The starting design is a helical minibinder of 90 residues, set against a transcriptional repressor from Actinomycetota. All structures and outcomes here are computed, not measured, with each effect drawn from a comparison of predicted interfaces.

Target sequence: MSGRWTPRRRHHVHDPVPLAGAPVTTNRPRRTRQQSAVLEALGSRTDFVAAQELHVAMARAGHKVALATVYRALQSFDEAGEVDTLVTEGGETLYRACRTTAHHHHLVCRECGDTVEIDGPAVEQWSEQIAAQHGFSEVSHTVELYGRCSACS

Starting binder sequence: SMSAEEAKDLIRVFVEMQFKRMLKAGRISEAELRELLRRAERMVSGASDRTALEIARRMLEEDDLAQILAEFIANGGDDGADFLRYIDAQ

In silico complex, binder last:
């Protein structure tokens, strides 16, 4: 029965972030101008976006930032809890600026990437029930829903 | 058009991301993370410009390649040209 778990699918970078509502500290003490431009560009969007697509969008808006700088900034923001990540079915990592520190799940359109934050206390409760049934504690989870939005249906 | 220095930076970022995922998954310890980062740095710093550019190009085209490189390093791989030969033989 133990063959059900596979680690490469179970952990989004942010799911282990504990107490999203009480992070620590606020912050990075300081951002470079380039890092600020990356975060601002990301924050102006409502969808999850790949780093390469964000880089193209920034270039079109006149920001001359190397692709490695975009990835490094996104990694730094991820470590600081300032972005959400998810992994597509094809294995690509997508990023979005965090809108809240609360534990949220996402409903993502497979066609256009439009994303809705959903509150899912039922998922939390169900997860805790399953963990208790099997004697597990300190359980975490990653849940995303994929479908087709009304604009793409 | 990516410079060789940018390509090496990209490889460093991608491999570090993978090692940190391994740490969070419990597959490696903090001490192992530091050692793997040292190994990765030696390989990247020792890679020719041509090798670094090719690895970075492939990483942008193949989503799983960063994971494969991280595992190559974790299993003792230390040369970027050997890595390219390894993935071409698959």
């Amino acid at each position: 029965m133990s063959g059900r778990w596979t680690p490469r699918r179970r952990h989004h970078v942010h799911d282990p972030v504990p107490l999203a509502g009480a992070p620590v500290t606020t912050n990075r003490p300081r951002r470079t101008r380039q890092q600020s431009a990356v975060l601002e560009a990301l924050g102006s969007r409502t969808d999850f976006v790949a780093a390469q697509e964000l880089h193209v969008a920034m270039a079109r808006a006149g920001h001359k930032v190397a692709l490695a700088t975009v990835y490094r900034a996104l990694q730094s923001f991820d470590e600081a809890g300032e972005v959400d990540t998810l992994v597509t079915e094809g294995g690509e990592t997508l990023y979005r600026a965090c809108r809240t520190t609360a534990h949220h799940h996402h409903l993502v359109c497979r066609e256009c990437g439009d994303t809705v934050e959903i509150d899912g206390p039922a998922v939390e409760q169900w997860s805790e029930q399953i963990a208790a049934q099997h004697g597990f504690s300190e359980v975490s989870h990653t849940v995303e829903l994929y479908g087709r939005c009304s604009a793409c249906s | 058009s990516m410079s060789a220095e940018e390509a090496k930076d990209l490889i460093r970022v991608f491999v570090e991301m993978q090692f940190k995922r391994m740490l969070k998954a419990g597959r490696i310890s903090e001490a192992e993370l530091r050692e793997l980062l040292r190994r990765a740095e030696r390989m990247v710093s020792g890679a020719s410009d041509r090798t670094a550019l090719e690895i970075a190009r492939r990483m942008l085209e193949e989503d799983d390649l960063a994971q494969i490189l991280a595992e190559f390093i974790a299993n003792g791989g230390d040369d970027g040209a050997d890595f390219l030969r390894y993935i071409d033989a698959q």

The binder's first helix supplies most of the interface. Its Leu10, Val13 and Phe14 gather around target Tyr71, while its Glu6 hydrogen-bonds to the backbone of target Leu67. Binder Asp9 and Lys20 form salt bridges with target Arg72 and Glu79, respectively, and binder Arg21 hydrogen-bonds to target Thr93. From the third helix, binder Leu60 rests on target Gln52 and Leu67. Negative charges meet where binder Glu16 approaches target Glu79 and binder Asp63 approaches target Glu92. Each trial edits the incumbent, the best binder so far.

What does Asp63Pro do in the binder's fourth helix, where the aspartate lies close to the similarly charged target Glu92?

Result: The variant ranks higher and becomes the incumbent. Pro63 rests against Glu92, on a target strand. The edit probably trades charge repulsion for a close fit, and proline is often well tolerated near the start of a helix.

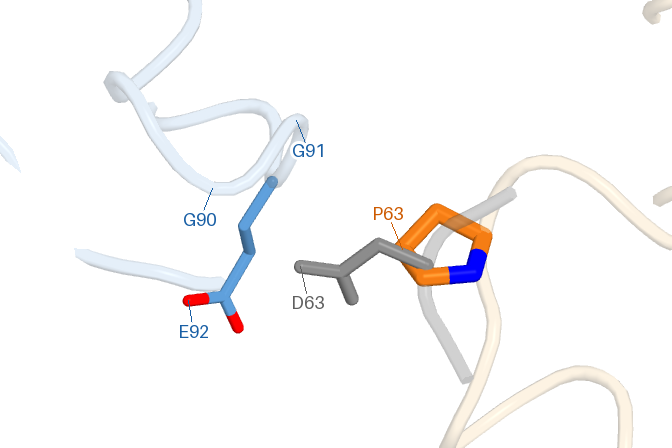
Asp63Pro is shown with the old side chain in gray, the new one in orange, and target Gly90, Gly91 and Glu92 in blue. Each close-up shows one of several predicted models, with close polar atoms joined by dashes; a bond that most other predictions lack is treated as absent in the text.

How does Leu10Pro fare in the first helix, where the leucine nestles against target Leu67, Ala68 and Tyr71?

Result: The predicted effect is strongly negative, and Leu10 stays. The binder can no longer be placed on the target with confidence. Losing leucine's fit is a likely cause, and proline, which lacks a backbone amide hydrogen, may also disturb the helix.

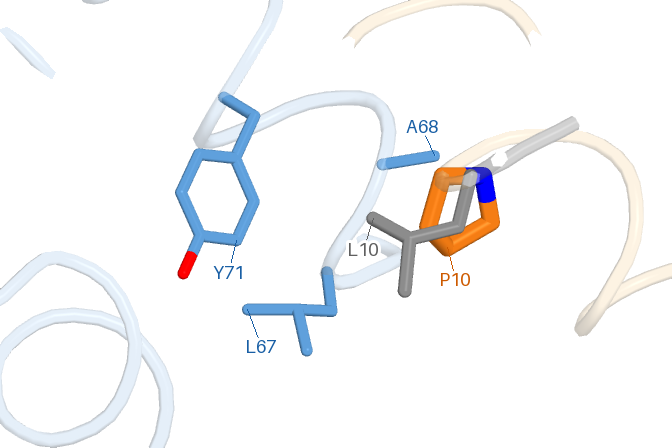
Leu10Pro is laid onto the earlier pose, beside target Leu67, Ala68 and Tyr71.

What follows from Asp64Arg, at a fourth-helix position with no lasting contact with the target?

Result: This design is predicted to bind better, so the edit is carried forward. The binder shifts, and Arg64 grazes target Glu89 and Gly90. So light a touch explains little, but replacing a negative charge with a positive one plausibly suits this acidic stretch of the target.

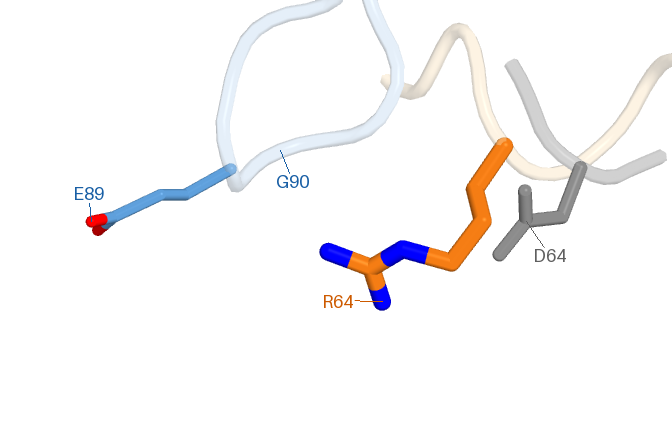
Asp64Arg appears with target Glu89 and Gly90.

Does Glu30Arg change anything, reversing a second-helix charge that has no regular partner on the target?

Result: The ranking is essentially unchanged, and the incumbent stands. Arg30 finds no steady partner either, which probably explains the indifference. Elsewhere, a hydrogen bond appears between the backbones of binder Arg64 and target Gly90, without evident benefit.

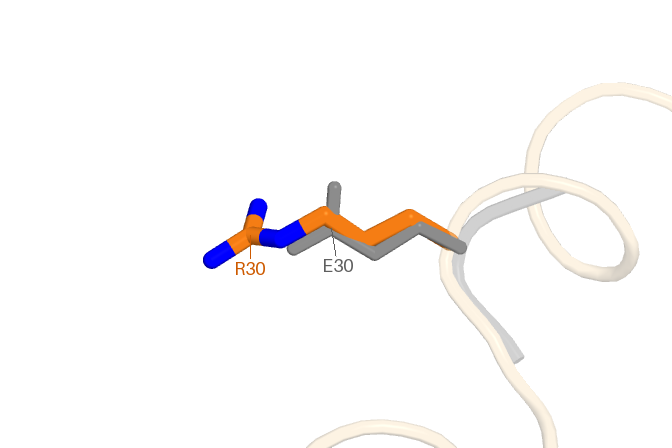
Glu30Arg is shown with the old binder laid onto the new pose and no target residue near enough to draw.

What happens when Leu10Phe puts an aromatic ring in place of the leucine lying against target Leu67, Ala68 and Tyr71?

Result: The variant ranks far lower and is set aside. No reliable arrangement of the complex emerges, so there are no new contacts to read. Since both residues are hydrophobic, the site seems sensitive to shape, and a broad, rigid ring may not fit.

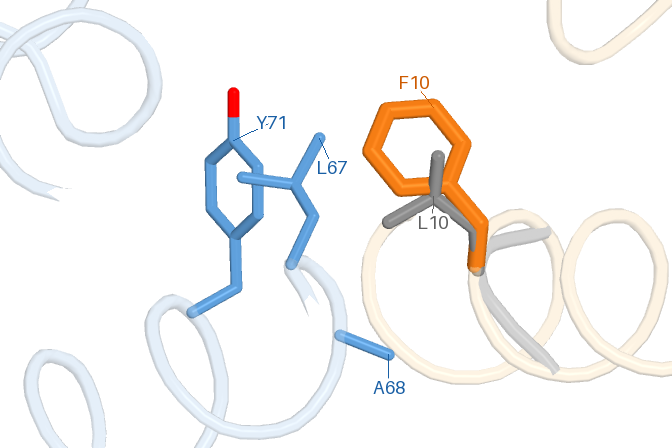
Leu10Phe is overlaid on the earlier pose, with target Leu67, Ala68 and Tyr71.

How does the third helix take Leu60Phe, where the leucine leans on target Gln52 and Leu67 and its backbone hydrogen-bonds to that glutamine?

Result: The modelled interaction gets weaker, so Leu60 is retained. Phe60 lies against the same residues, but the hydrogen bond is gone, and binder Met17 loses its contact with target Gln75. The larger side chain may keep the binder from seating as closely.

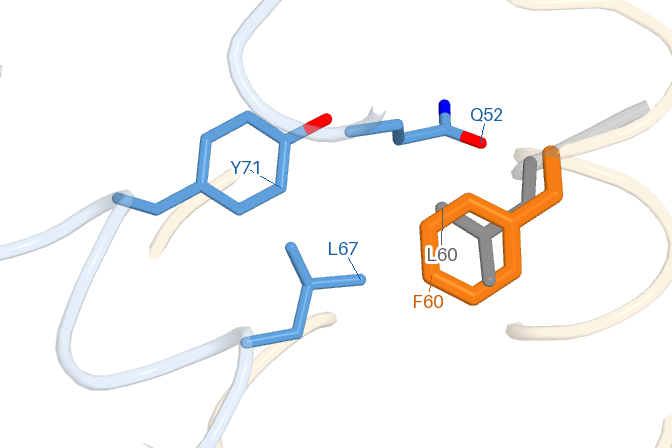
Leu60Phe is seen in the new pose, near target Gln52, Leu67 and Tyr71.

What comes of Leu10Gly, which removes the side chain that meets target Leu67, Ala68 and Tyr71?

Result: The edit is expected to hurt greatly and is dropped. The binder's placement becomes uncertain. Glycine offers nothing to fill leucine's space and tends to loosen helices, and either could account for the outcome.

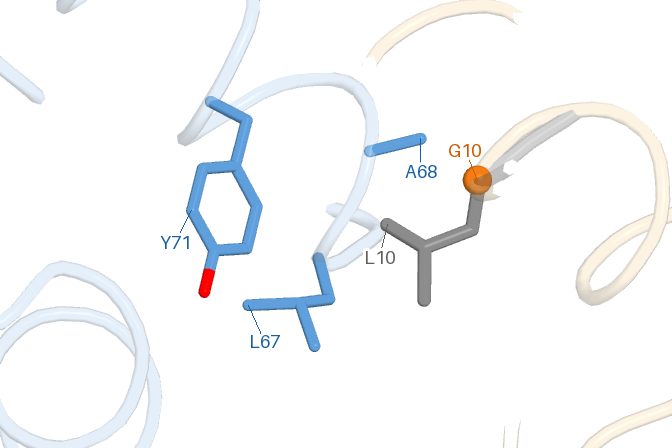
Leu10Gly is superimposed on the earlier pose, facing target Leu67, Ala68 and Tyr71.

Where does Arg64Met leave the design, given that the arginine only brushes target Glu89 and Gly90?

Result: It is predicted to bind worse, and Arg64 remains. The binder repositions, with Met64 settling on target Gly91 and binder Glu6 on target Ala66. Added contact is thus no guarantee of a gain, and this acidic neighborhood may prefer a polar side chain to a greasy one.

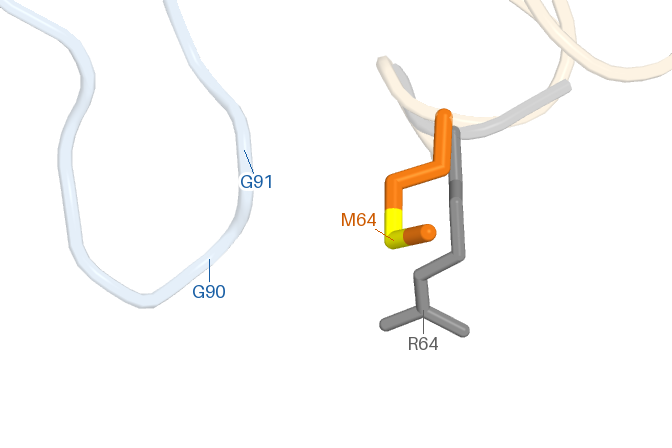
Arg64Met is drawn in the new pose with target Gly90 and Gly91.

What is the effect of Val13Ile, which adds a carbon to the first-helix side chain touching target Tyr71 and Arg72?

Result: The modelled interaction gets stronger, and this variant takes over as the incumbent. Ile13 keeps those partners and also reaches target Ala68, while the pose adjusts and binder Met17 parts from target Gln75. Isoleucine probably fills the space along the target helix more completely while preserving valine's branched shape.

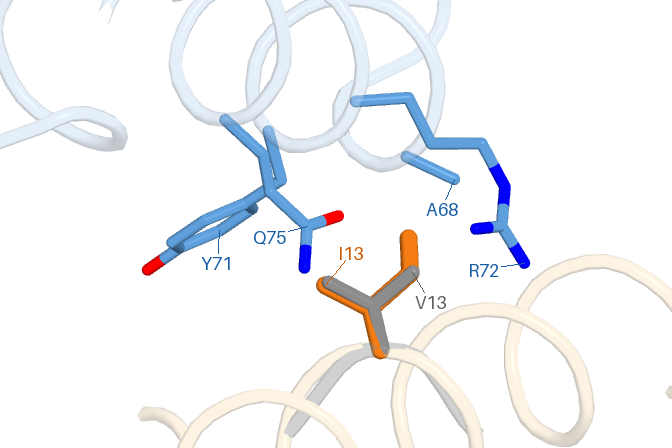
Val13Ile is shown in the new pose among target Ala68, Tyr71, Arg72 and Gln75.

How does Arg64His compare, now that the arginine's backbone hydrogen-bonds to the backbone of target Gly90?

Result: The two rank about level, so arginine is kept. His64 makes only glancing contact with Gly90. Neither that hydrogen bond nor a full positive charge appears essential, and histidine's polarity may be enough where methionine falls short.

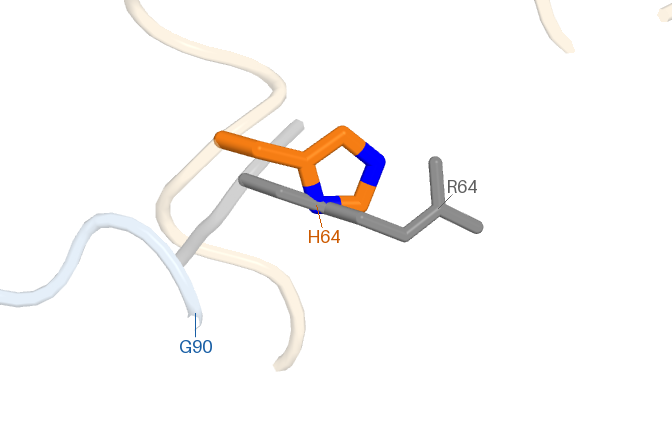
Arg64His is pictured next to target Gly90.

What does Leu10Tyr bring, setting a hydroxyl-bearing ring where leucine contacts target Leu67, Ala68 and Tyr71?

Result: The variant is predicted to bind far worse and is discarded. It has no dependable pose on the target. Taken with proline, glycine and phenylalanine, this suggests that the site needs something close to leucine in size and shape.

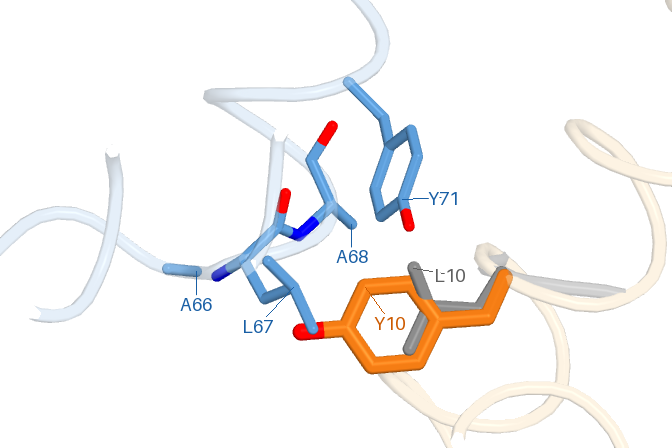
Leu10Tyr is placed on the earlier pose, alongside target Ala66, Leu67, Ala68 and Tyr71.

Does Lys24Arg matter, toward the end of the first helix, where the lysine makes no consistent target contact?

Result: The predicted effect is neutral, and Lys24 stays. Arg24 does form a salt bridge with target Asp78. A charge pair at the rim of an interface may gain little, because water already serves both partners well.

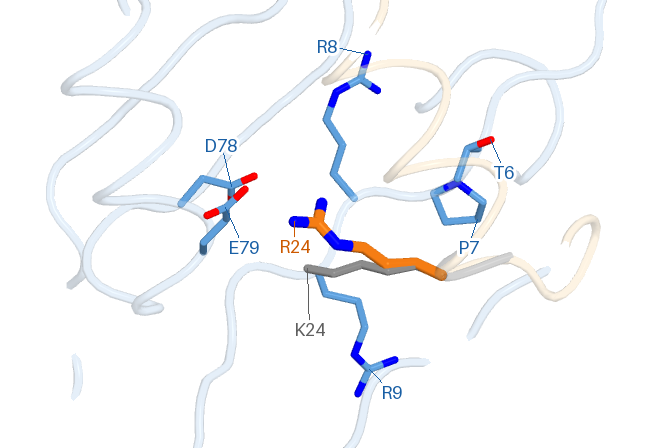
Lys24Arg appears in the new pose with target Asp78, Glu79 and the stretch from Thr6 to Arg9.

What about Asp9Val, in the first helix, where the aspartate now only skims target Ala68 and Arg72?

Result: The design ranks lower, leaving Asp9 in place. Val9 touches the same residues just as lightly, though the binder shifts. The contacts do not explain the drop, but lost attraction to target Arg72 or valine's modest helix-forming tendency could contribute.

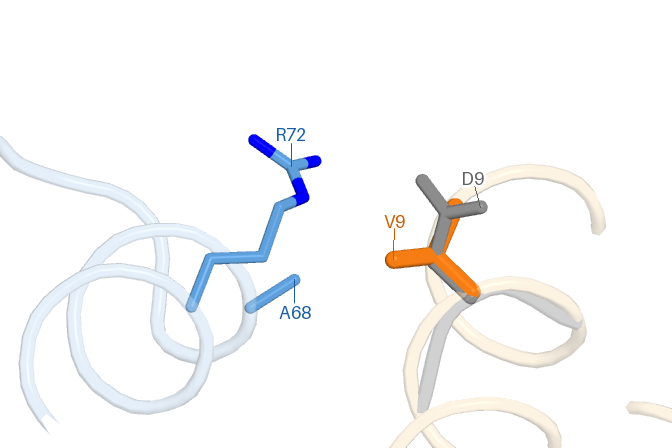
Asp9Val is viewed in the new pose, opposite target Ala68 and Arg72.

How does the interface respond to Lys20Leu, which replaces the first-helix lysine that forms a salt bridge with target Glu79?

Result: The predicted effect is negative, and the edit is not kept. Leu20 just reaches target Gln75. The binder moves, its Glu16 gaining a hydrogen bond to that glutamine and its Leu10 losing contact with target Leu67. The salt bridge probably helps hold the whole helix in register.

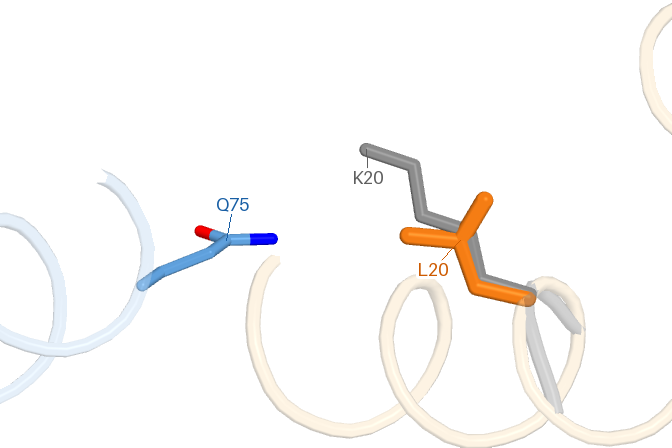
Lys20Leu is displayed in the new pose with target Gln75.

What happens with Glu6Gly, where the first-helix glutamate rests on target Ala68 and hydrogen-bonds to the backbone of target Leu67 and Ala68?

Result: The modelled interaction gets much weaker, so Glu6 is retained. Gly6 loses the hydrogen bonds and has only faint contact with Ala68. Glutamate likely caps the exposed backbone amides at the start of this target helix, a job that a residue without a side chain cannot take over.

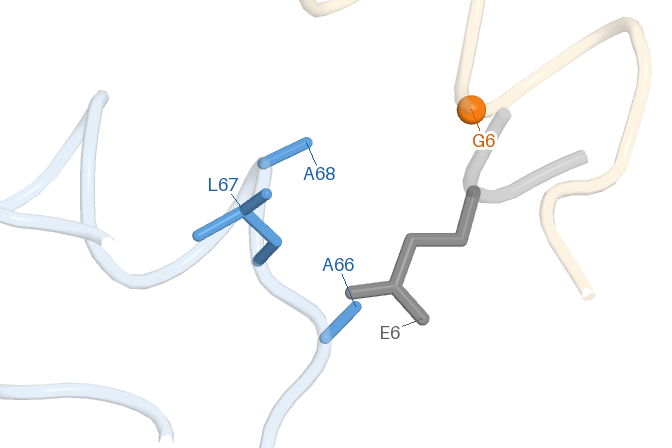
Glu6Gly is shown beside target Ala66, Leu67 and Ala68.

How does Phe14Leu turn out, exchanging the first-helix ring that lies against target Tyr71 for a smaller aliphatic side chain?

Result: The edit is expected to help and joins the incumbent. Leu14 still presses on Tyr71, while binder Glu6 gives up its hydrogen bond to the backbone of target Ala68. Leucine may fit more comfortably beside the tyrosine, although the contacts alone do not account for the gain.

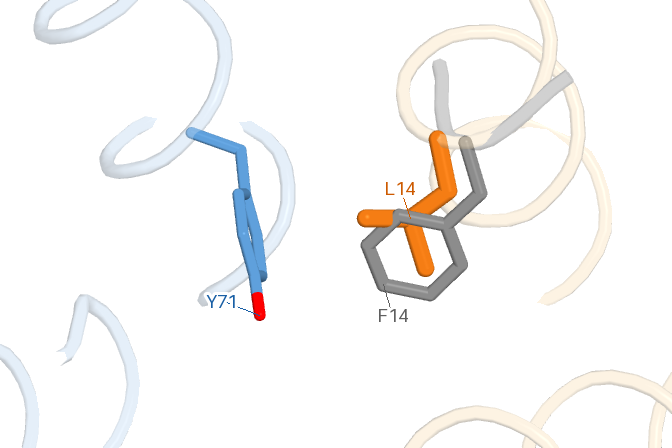
Phe14Leu is drawn against target Tyr71.

The best design of the series carries Val13Ile + Phe14Leu + Asp63Pro + Asp64Arg. It ranks far higher than the start, and its interface is predicted with confidence.

Final binder sequence: SMSAEEAKDLIRILVEMQFKRMLKAGRISEAELRELLRRAERMVSGASDRTALEIARRMLEEPRLAQILAEFIANGGDDGADFLRYIDAQ

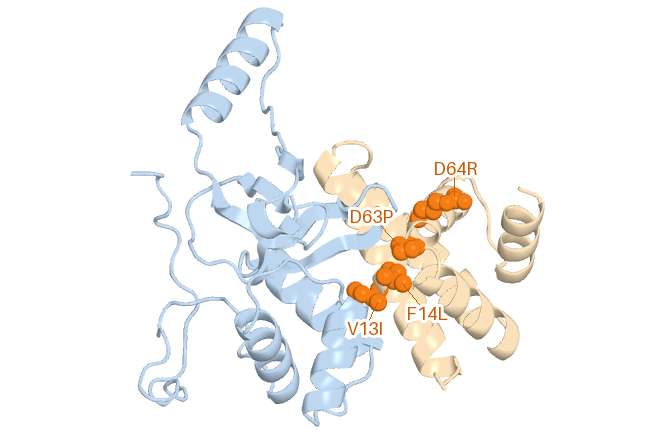
The whole final complex shows the target in pale blue, the binder in pale orange, and the side chains that differ from the start as orange spheres.

Against this target, the predictions favor a helix that presents medium-sized aliphatic side chains to target Tyr71. Binder Leu10, Ile13 and Leu14 surround that ring, with Leu10 also meeting target Leu67 and Ile13 meeting target Arg72 and Gln75. Binder Leu60 extends the patch over target Gln52 and Leu67.

Around this core, they favor polar anchors: a glutamate at binder position 6 for the backbone of target Leu67, and a lysine at position 20 for target Glu79. Aspartate is preferred to valine at position 9. In the final complex, binder Glu16, Met17 and Arg21 also engage target Arg72, Gln75 and Thr93, respectively, though no trial tests them. Facing the target's acidic stretch from Glu89 to Glu92, the favored binder residues are proline at 63 and arginine or histidine at 64.

The predictions argue against proline, glycine or aromatic rings at binder position 10, glycine at 6, phenylalanine at 14 or 60, leucine at 20, aspartate at 63 or 64, and methionine at 64. Arginine at the outlying positions 24 and 30 makes little predicted difference.